Nanobody mutations at a mixed charged and nonpolar site on a TfoX/Sxy regulator

The site on this TfoX/Sxy family transcriptional regulator from Pseudomonadota posed a twofold chemical problem. Its phenylalanine and leucine side chains offered oily surfaces to cover, while its arginine and lysines carried positive charges that are costly to bury without partners. All structures and binding outcomes described here were predicted from models, and none was measured.

Target sequence: MTQSKRAEALAEHYVDQLASWAHISTRPLFGACGLYRQGHVFAMVWQGALYFKVDDDSRLAYVAAQSHTLGYVSNGEQHALKSYWEVPADVVEDRETLCLWAERAYQIALQGGKH

Starting nanobody: QVQLVESGGGPVEAGGSLRLSCAASGRTISNYALAWFRQAPGKEREFLSVLLWRVGMASIADSVKGRFTMSRDPAKITVYLQMNGLKPEDTAVYYCAAARWTEDNLEPEGIEFDDWGQGTQVTVSS

Structure prediction before any mutation:
Amino acid sequence: MTQSKRAEALAEHYVDQLASWAHISTRPLFGACGLYRQGHVFAMVWQGALYFKVDDDSRLAYVAAQSHTLGYVSNGEQHALKSYWEVPADVVEDRETLCLWAERAYQIALQGGKH
Amino acid sequence: QVQLVESGGGPVEAGGSLRLSCAASGRTISNYALAWFRQAPGKEREFLSVLLWRVGMASIADSVKGRFTMSRDPAKITVYLQMNGLKPEDTAVYYCAAARWTEDNLEPEGIEFDDWGQGTQVTVSS
Repeated sequence: MTQSKRAEALAEHYVDQLASWAHISTRPLFGACGLYRQGHVFAMVWQGALYFKVDDDSRLAYVAAQSHTLGYVSNGEQHALKSYWEVPADVVEDRETLCLWAERAYQIALQGGKH
Repeated sequence: QVQLVESGGGPVEAGGSLRLSCAASGRTISNYALAWFRQAPGKEREFLSVLLWRVGMASIADSVKGRFTMSRDPAKITVYLQMNGLKPEDTAVYYCAAARWTEDNLEPEGIEFDDWGQGTQVTVSS
């Protein structure tokens, strides 16, 4: 199973977990699987983990949970998407909390595309 | 401006393979997307693939998925297009392009490319 197909399978799991919150579509996005609400990507599944879109305010909760951006560090260089952070395990495991964090990520995504 | 130089084109028999290279220079490209396009005679320019330089993640157009792969070599500041299973309809001039990108505009089709190479000819004989 390719990495893209593994990401798609995990993404479908999260679509099911979030179904009470919103209709979510998925599509491939640069080797990840993007999760979209109303045409706006708010989350990605990449290499076995779920990442939500964050802004400066919402990042504080992710930092407090010792989360990290989507990507990796190689030879001292950061190869990361700065606005996508891994959703903490305790959030992923609690549907109500996951939906609250997804709503915040979606609201941040709606603000994207500004100049 | 990012300067882009393509190489690796040429004649190839149907079913064959080629690897195109695009060397980038002129400025730091960490916040750039690099892309491959092609244009066959009498047709519009066609998007093939795009790579986000800083993260090394790439997207490939459905029309060539499974046959073409995009990659990079950070040490040479170069992106590659590996083309396998070539067909006569792949005959075209292949162009490398570059654009600044942001995480608010991740859709590959929505990236507007400002810097272009001169192109390299690929000719696939039947």

Residues were numbered sequentially along each chain, without an antibody numbering scheme. In the starting model, the binder's CDR2 loop gathered around target Phe30 and the stretch from His79 to Lys82. Its CDR3 loop also covered target Leu81 and presented acidic side chains to Arg27 and Lys53. Each round mutated the parent sequence, meaning the best design so far, and was compared with it.

Round 1 made E107D in CDR3. Binder Glu107 had formed a salt bridge with target Arg27 and both packed against and hydrogen-bonded to Tyr36. The predicted effect on binding was strongly negative, and the mutation was discarded. The variant could not be placed reliably on the target. Aspartate keeps the charge but is one methylene shorter, so it may have been unable to reach these strand residues.

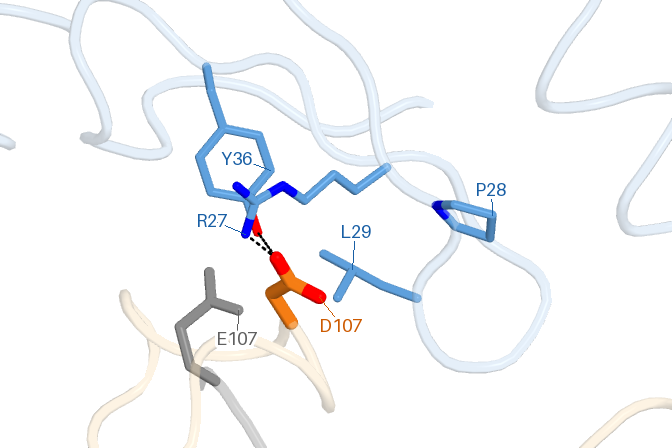
E107D beside target Arg27, Leu29 and Tyr36, with the old side chain gray, the new one orange and target residues blue. Only one of the repeated predictions is pictured each time, with dashes for its possible hydrogen bonds; the text counts only contacts that most of the models share.

Round 2 combined L52Y, V55I and A58R in CDR2. Binder Leu52 had rested on target Phe30, Val55 had packed against His79, Ala80 and Leu81, and Ala58 had only grazed Phe30 and Gly31. The variant was dropped, as it was predicted to bind far worse. No dependable complex emerged. All three replacements added bulk and may have crowded the interface, although their effects could not be separated.

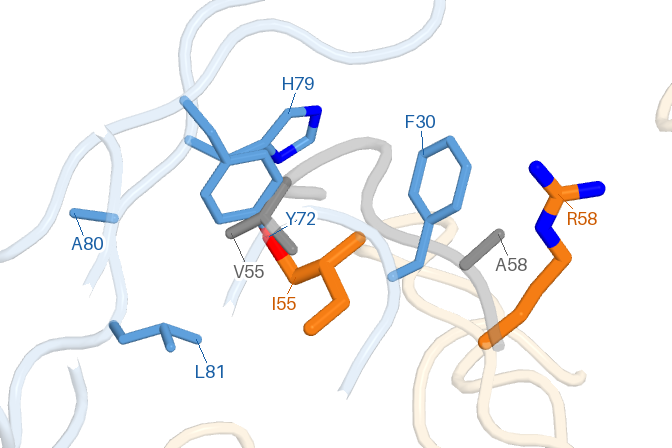
V55I and A58R near target Phe30, His79, Ala80 and Leu81.

Round 3 introduced D104N, L106R and E109M in CDR3. Binder Asp104 had paired with target Lys53 and touched Gly112, Leu106 had packed on Leu29, and Glu109 had paired with Arg27. With these mutations, the binder was expected to hold the target far less avidly, and the parent was retained. The binding geometry became uncertain. Removing two acids while adding an arginine plausibly spoiled the match to a positively charged surface.

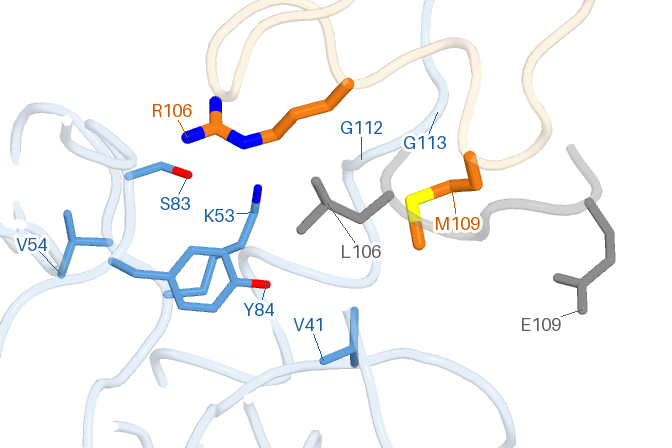
L106R and E109M, overlaid on the parent pose, with target Val41, Lys53 and Tyr84.

Round 4 tested L52I alone, at the binder leucine that lay against target Phe30. The modelled effect on binding was negative, and leucine stayed. The complex was again poorly defined. Isoleucine is equally large and similarly oily but branches nearer the backbone, which suggested that shape mattered against the aromatic ring.

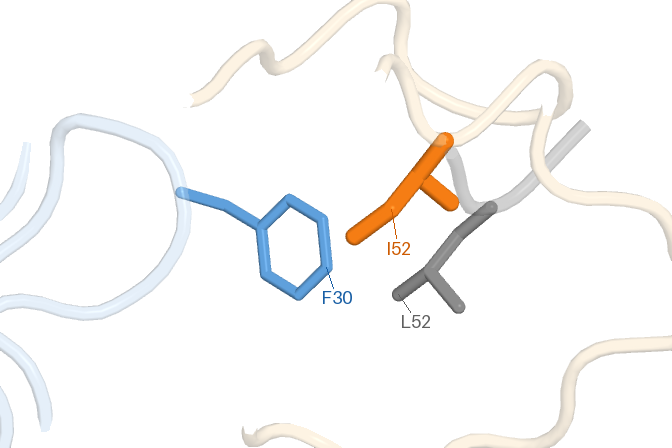
L52I next to target Phe30.

Round 5 brought together W101Y, D104M and E107M. Binder Trp101 had covered target Leu81, while Asp104 and Glu107 had formed salt bridges with Lys53 and Arg27, respectively. This variant was predicted to bind much worse and was set aside. It had no well-supported orientation on the target. Methionine cannot balance a positive charge, a likely cost at both acidic positions, but the smaller ring at position 101 may also have contributed.

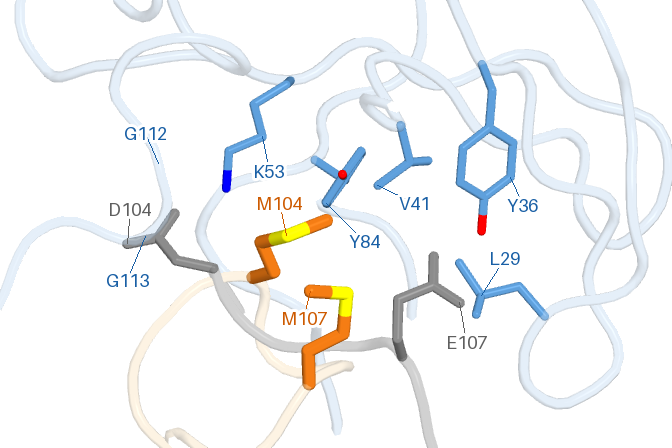
E107M and D104M, overlaid on the parent pose, with target Tyr36, Val41 and Lys53.

Round 6 made T28S in CDR1, A58T in CDR2 and A99G in CDR3. Binder Thr28 and Ala99 had no persistent target contact, and Ala58 had brushed Phe30 and Gly31. With this set, the binder was predicted to bind far more avidly, and it became the parent sequence. The new residues touched the target no more than the old ones had. Elsewhere, binder Leu106 gained packing on target Leu81, and Glu107 lost its salt bridge to Arg27. These contacts did not clearly explain the gain; the loops may have settled differently, and no single mutation could be credited.

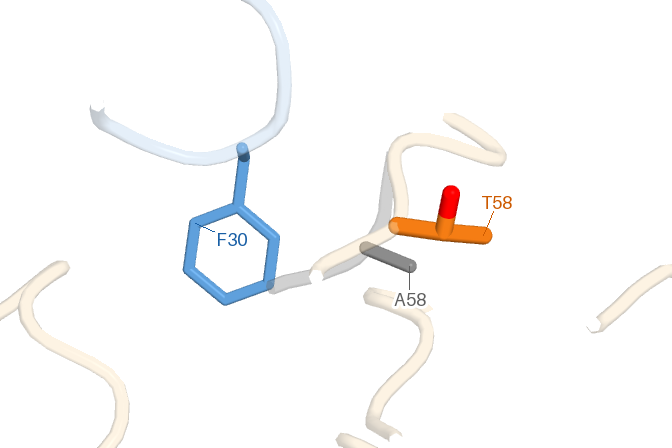
A58T near target Phe30.

Round 7 applied T58P to the binder threonine that skimmed target Phe30 and Gly31. The computed effect on binding was sharply negative, so threonine remained. No trustworthy binding arrangement was found. Proline restricts the backbone and lacks an amide hydrogen, and it may have distorted the segment holding binder Met57 and Ser59 against Phe30.

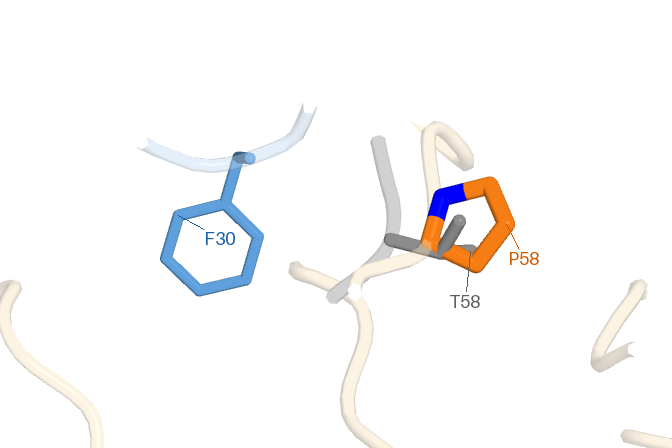
T58P, overlaid on the parent pose, beside target Phe30.

Round 8 made G110S at a CDR3 glycine that had no lasting contact with the target. The variant was kept as the new parent, being predicted to bind better. Ser110 also stayed clear of the target, but nearby binder Glu107 now packed against target Arg27. Serine allows fewer backbone conformations than glycine and may have steadied this part of the loop.

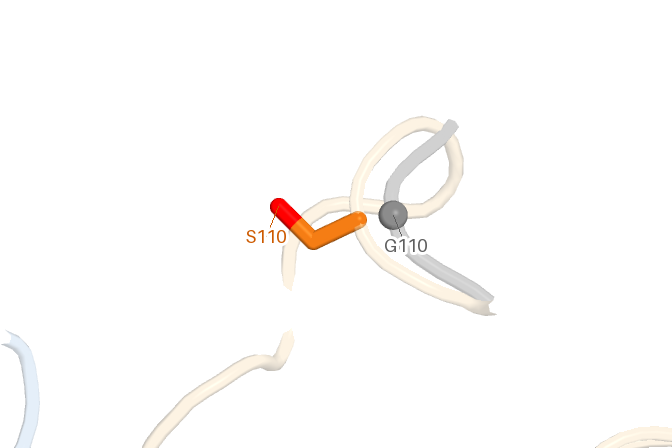
G110S, with no target residue close enough to be drawn.

Round 9 combined W101V, E107V and E109W. Binder Trp101 had lain on target Leu81, Glu107 had packed on Arg27 and Tyr36 while hydrogen-bonding to the latter, and Glu109 had formed a salt bridge with Arg27. The resulting binder was expected to bind much less avidly and was not carried forward. Its position on the target was unresolved. Reduced cover for Leu81 and the loss of both acids near Arg27 were each plausible causes.

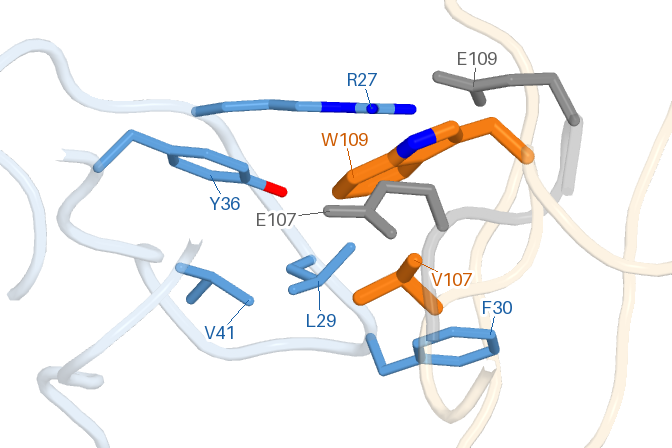
E109W and E107V, overlaid on the parent pose, with target Arg27, Phe30 and Tyr36.

Round 10 introduced S30N, T58A and E103D. Binder Ser30, in CDR1, had no steady contact, and Thr58 had lightly touched target Phe30 and Gly31. Binder Glu103 had packed on Leu81 and Lys82 and hydrogen-bonded to the backbone of Lys82 and Ser83, as well as to the Ser83 side chain. The predicted effect was strongly negative, and the parent was unchanged. The model gave no reliable complex. A shorter acid may have fallen short of this target loop, though the return to alanine at position 58 or the CDR1 mutation could also have mattered.

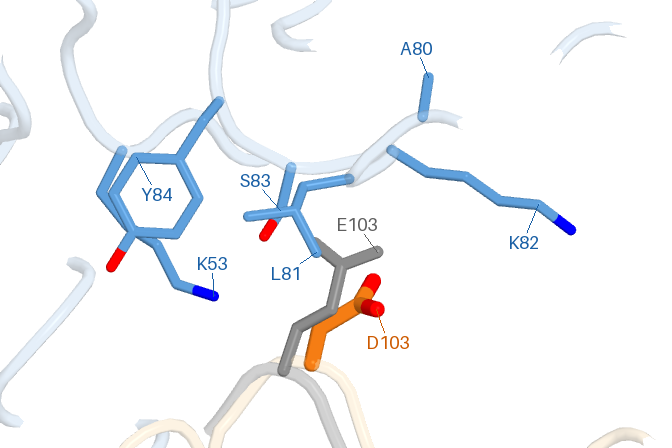
E103D, overlaid on the parent pose, near target Leu81, Lys82 and Ser83.

Round 11 made L52S, again at the binder leucine packed on target Phe30. This variant was dropped because its predicted binding was far worse. It did not settle into a clear binding mode. Small, polar serine probably left the ring poorly covered. Together with the isoleucine result, this pointed to a need for both nonpolar bulk and leucine's shape.

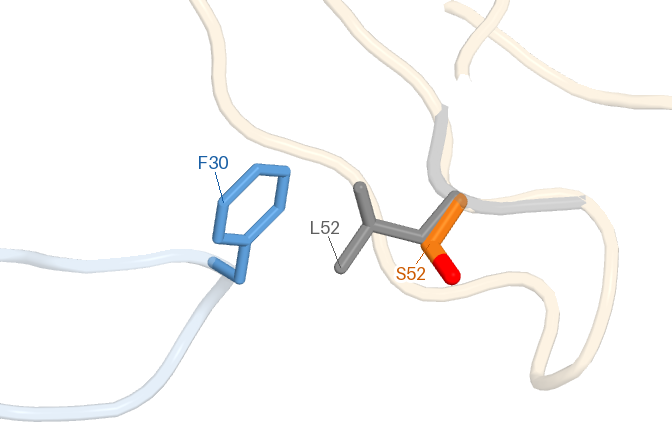
L52S, overlaid on the parent pose, next to target Phe30.

Round 12 tested E107K, reversing the charge of the binder glutamate that lay against target Arg27 and hydrogen-bonded to Tyr36. With lysine, the binder was predicted to bind far less avidly, and glutamate was retained. Lys107 still packed on both residues, but it lacked the hydrogen bond and put a positive charge beside Arg27. Binder Leu106 shifted from target Leu81 to Met44, and Glu103 lost its packing on Lys82. Repulsion and the missing hydrogen bond were the likely costs, so a long side chain was apparently insufficient by itself.

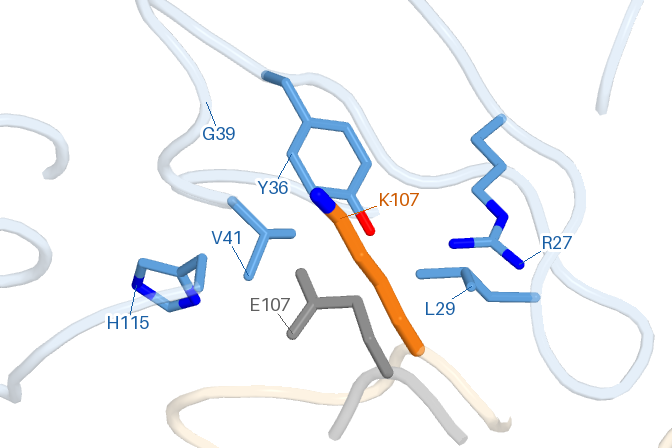
E107K among target Arg27, Leu29, Tyr36 and Val41.

Round 13 combined S30N, E103N and E107D. Binder Ser30 had made no regular contact, Glu103 had hydrogen-bonded to target Lys82 and Ser83, and Glu107 had engaged Arg27 and Tyr36. The modelled effect on binding was heavily negative, and the set was rejected. No convincing placement was obtained. E107D alone had been damaging in an earlier parent and might have accounted for the loss, so little could be inferred about the other two mutations.

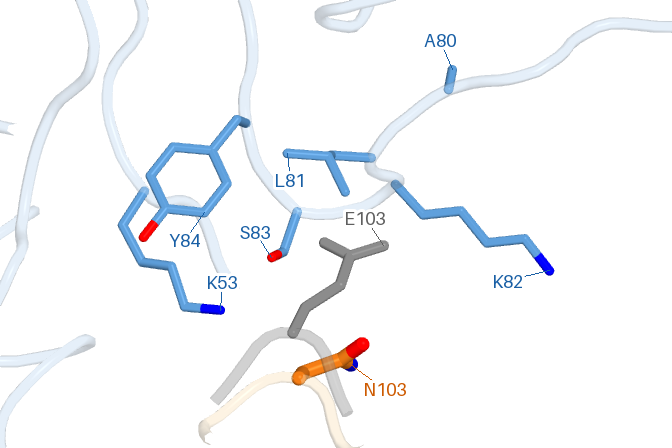
E103N, overlaid on the parent pose, near target Leu81, Lys82 and Ser83.

Round 14 made E112P at a CDR3 glutamate with no sustained target contact. The variant was predicted to bind better and was adopted as the parent sequence. Pro112 likewise stayed off the target, and binder Pro108 lost its packing on target Phe30, so the contacts did not explain the improvement. Proline may have stiffened CDR3 in a suitable conformation.

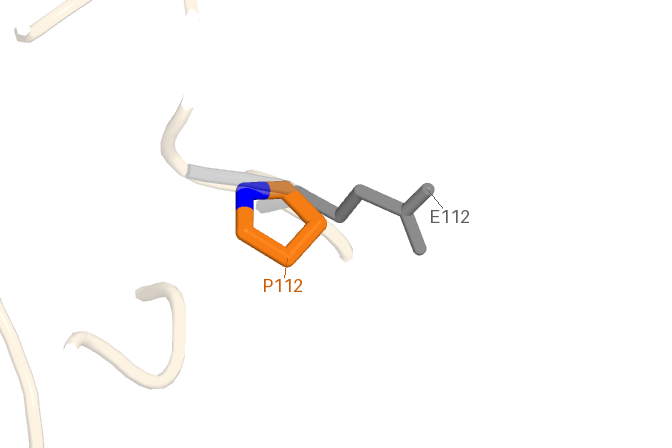
E112P, with no target residue near enough to be shown.

Round 15 applied E107G, removing the binder side chain that had packed on target Arg27 and hydrogen-bonded to Tyr36. With glycine, the binder was expected to bind much less avidly, and the mutation was abandoned. The complex could not be modelled with confidence. In line with the aspartate and lysine results, this position seemed to need glutamate's combination of reach and an acidic tip.

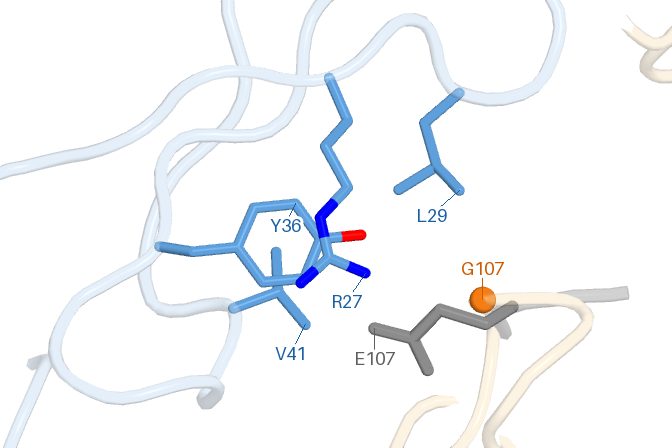
E107G near target Arg27, Leu29, Tyr36 and Val41.

Round 16 made V55M at the CDR2 valine nestled against target His79, Ala80 and Leu81. The predicted effect on binding was strongly negative, and valine stayed. Met55 kept His79 and Leu81, lost Ala80, and added packing and a backbone hydrogen bond with target Tyr72. Binder Arg72 also gained a hydrogen bond to target Ser74, and binder Arg54 moved away from the like charge of Lys82. However, binder Met57 lost its packing on target Leu70 and Leu81. The longer side chain probably displaced CDR2, costing more than the added contacts returned.

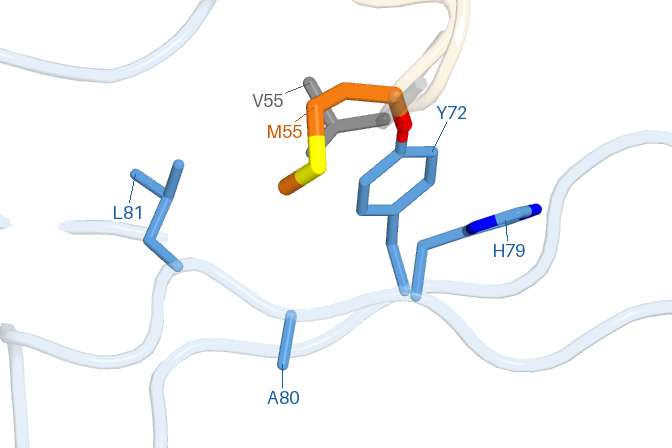
V55M among target Tyr72, His79, Ala80 and Leu81.

Round 17 tested E109Y, at the binder glutamate that formed a salt bridge with target Arg27. The variant was dropped, with binding predicted to be far worse. Tyr109 made only glancing contact with Arg27. Binder Glu107 traded its packing on Arg27 for a salt bridge, while Leu106 and Pro108 regained target Leu29 and Phe30, respectively. These adjustments apparently did not compensate for the lost charge pair at position 109.

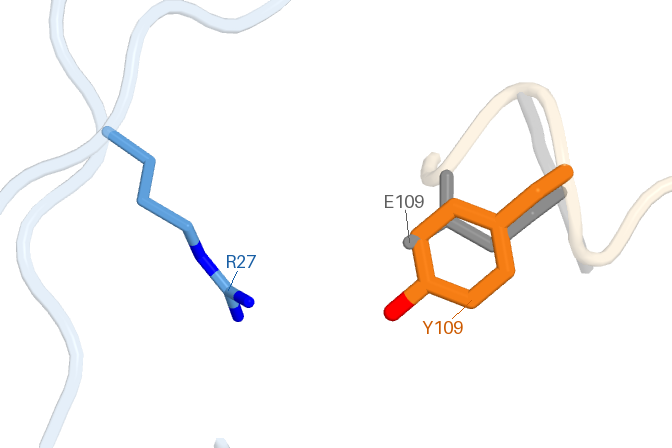
E109Y beside target Arg27.

The best design overall came from round 14 and carried T28S, A58T, A99G, G110S and E112P. It was predicted to bind far better than the starting nanobody, with a confidently modelled interface.

Final nanobody: QVQLVESGGGPVEAGGSLRLSCAASGRSISNYALAWFRQAPGKEREFLSVLLWRVGMTSIADSVKGRFTMSRDPAKITVYLQMNGLKPEDTAVYYCAAGRWTEDNLEPESIPFDDWGQGTQVTVSS

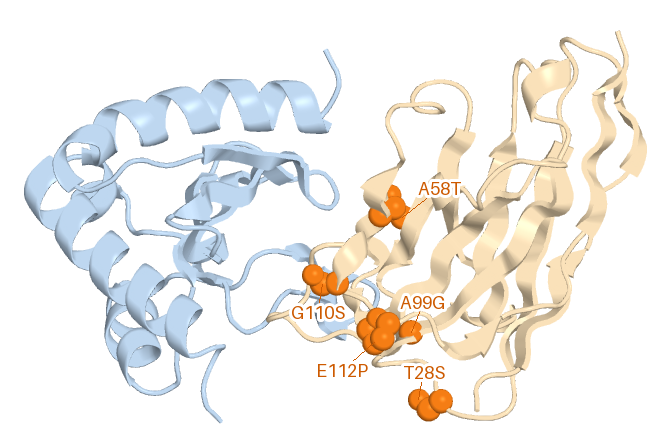
The final complex, with the target pale blue, the binder pale orange and side chains that differ from the start shown as orange spheres.

The predictions favored a closely fitted nonpolar surface in CDR2. Binder Val50, Leu52, Met57 and Ser59 covered target Phe30, with leucine preferred at position 52, and compact Val55 suited His79, Ala80 and Leu81. Binder Met57, Trp101 and Leu106 also covered Leu81. In CDR3, the predictions favored glutamate at 107 for target Tyr36 and Arg27, and at 109 for the salt bridge to Arg27. Binder Glu103 at the Lys82 and Ser83 loop and Asp104 at Lys53 also appeared worth keeping, although they, like Trp101, were mutated only in combinations.

The changes to avoid were shortening, neutralizing or reversing the acids facing Arg27, reshaping Leu52, lengthening Val55 and placing proline at binder position 58. Every predicted gain came from mutations at positions with little or no target contact, which suggested preserving the contacting side chains and adjusting the loops that support them.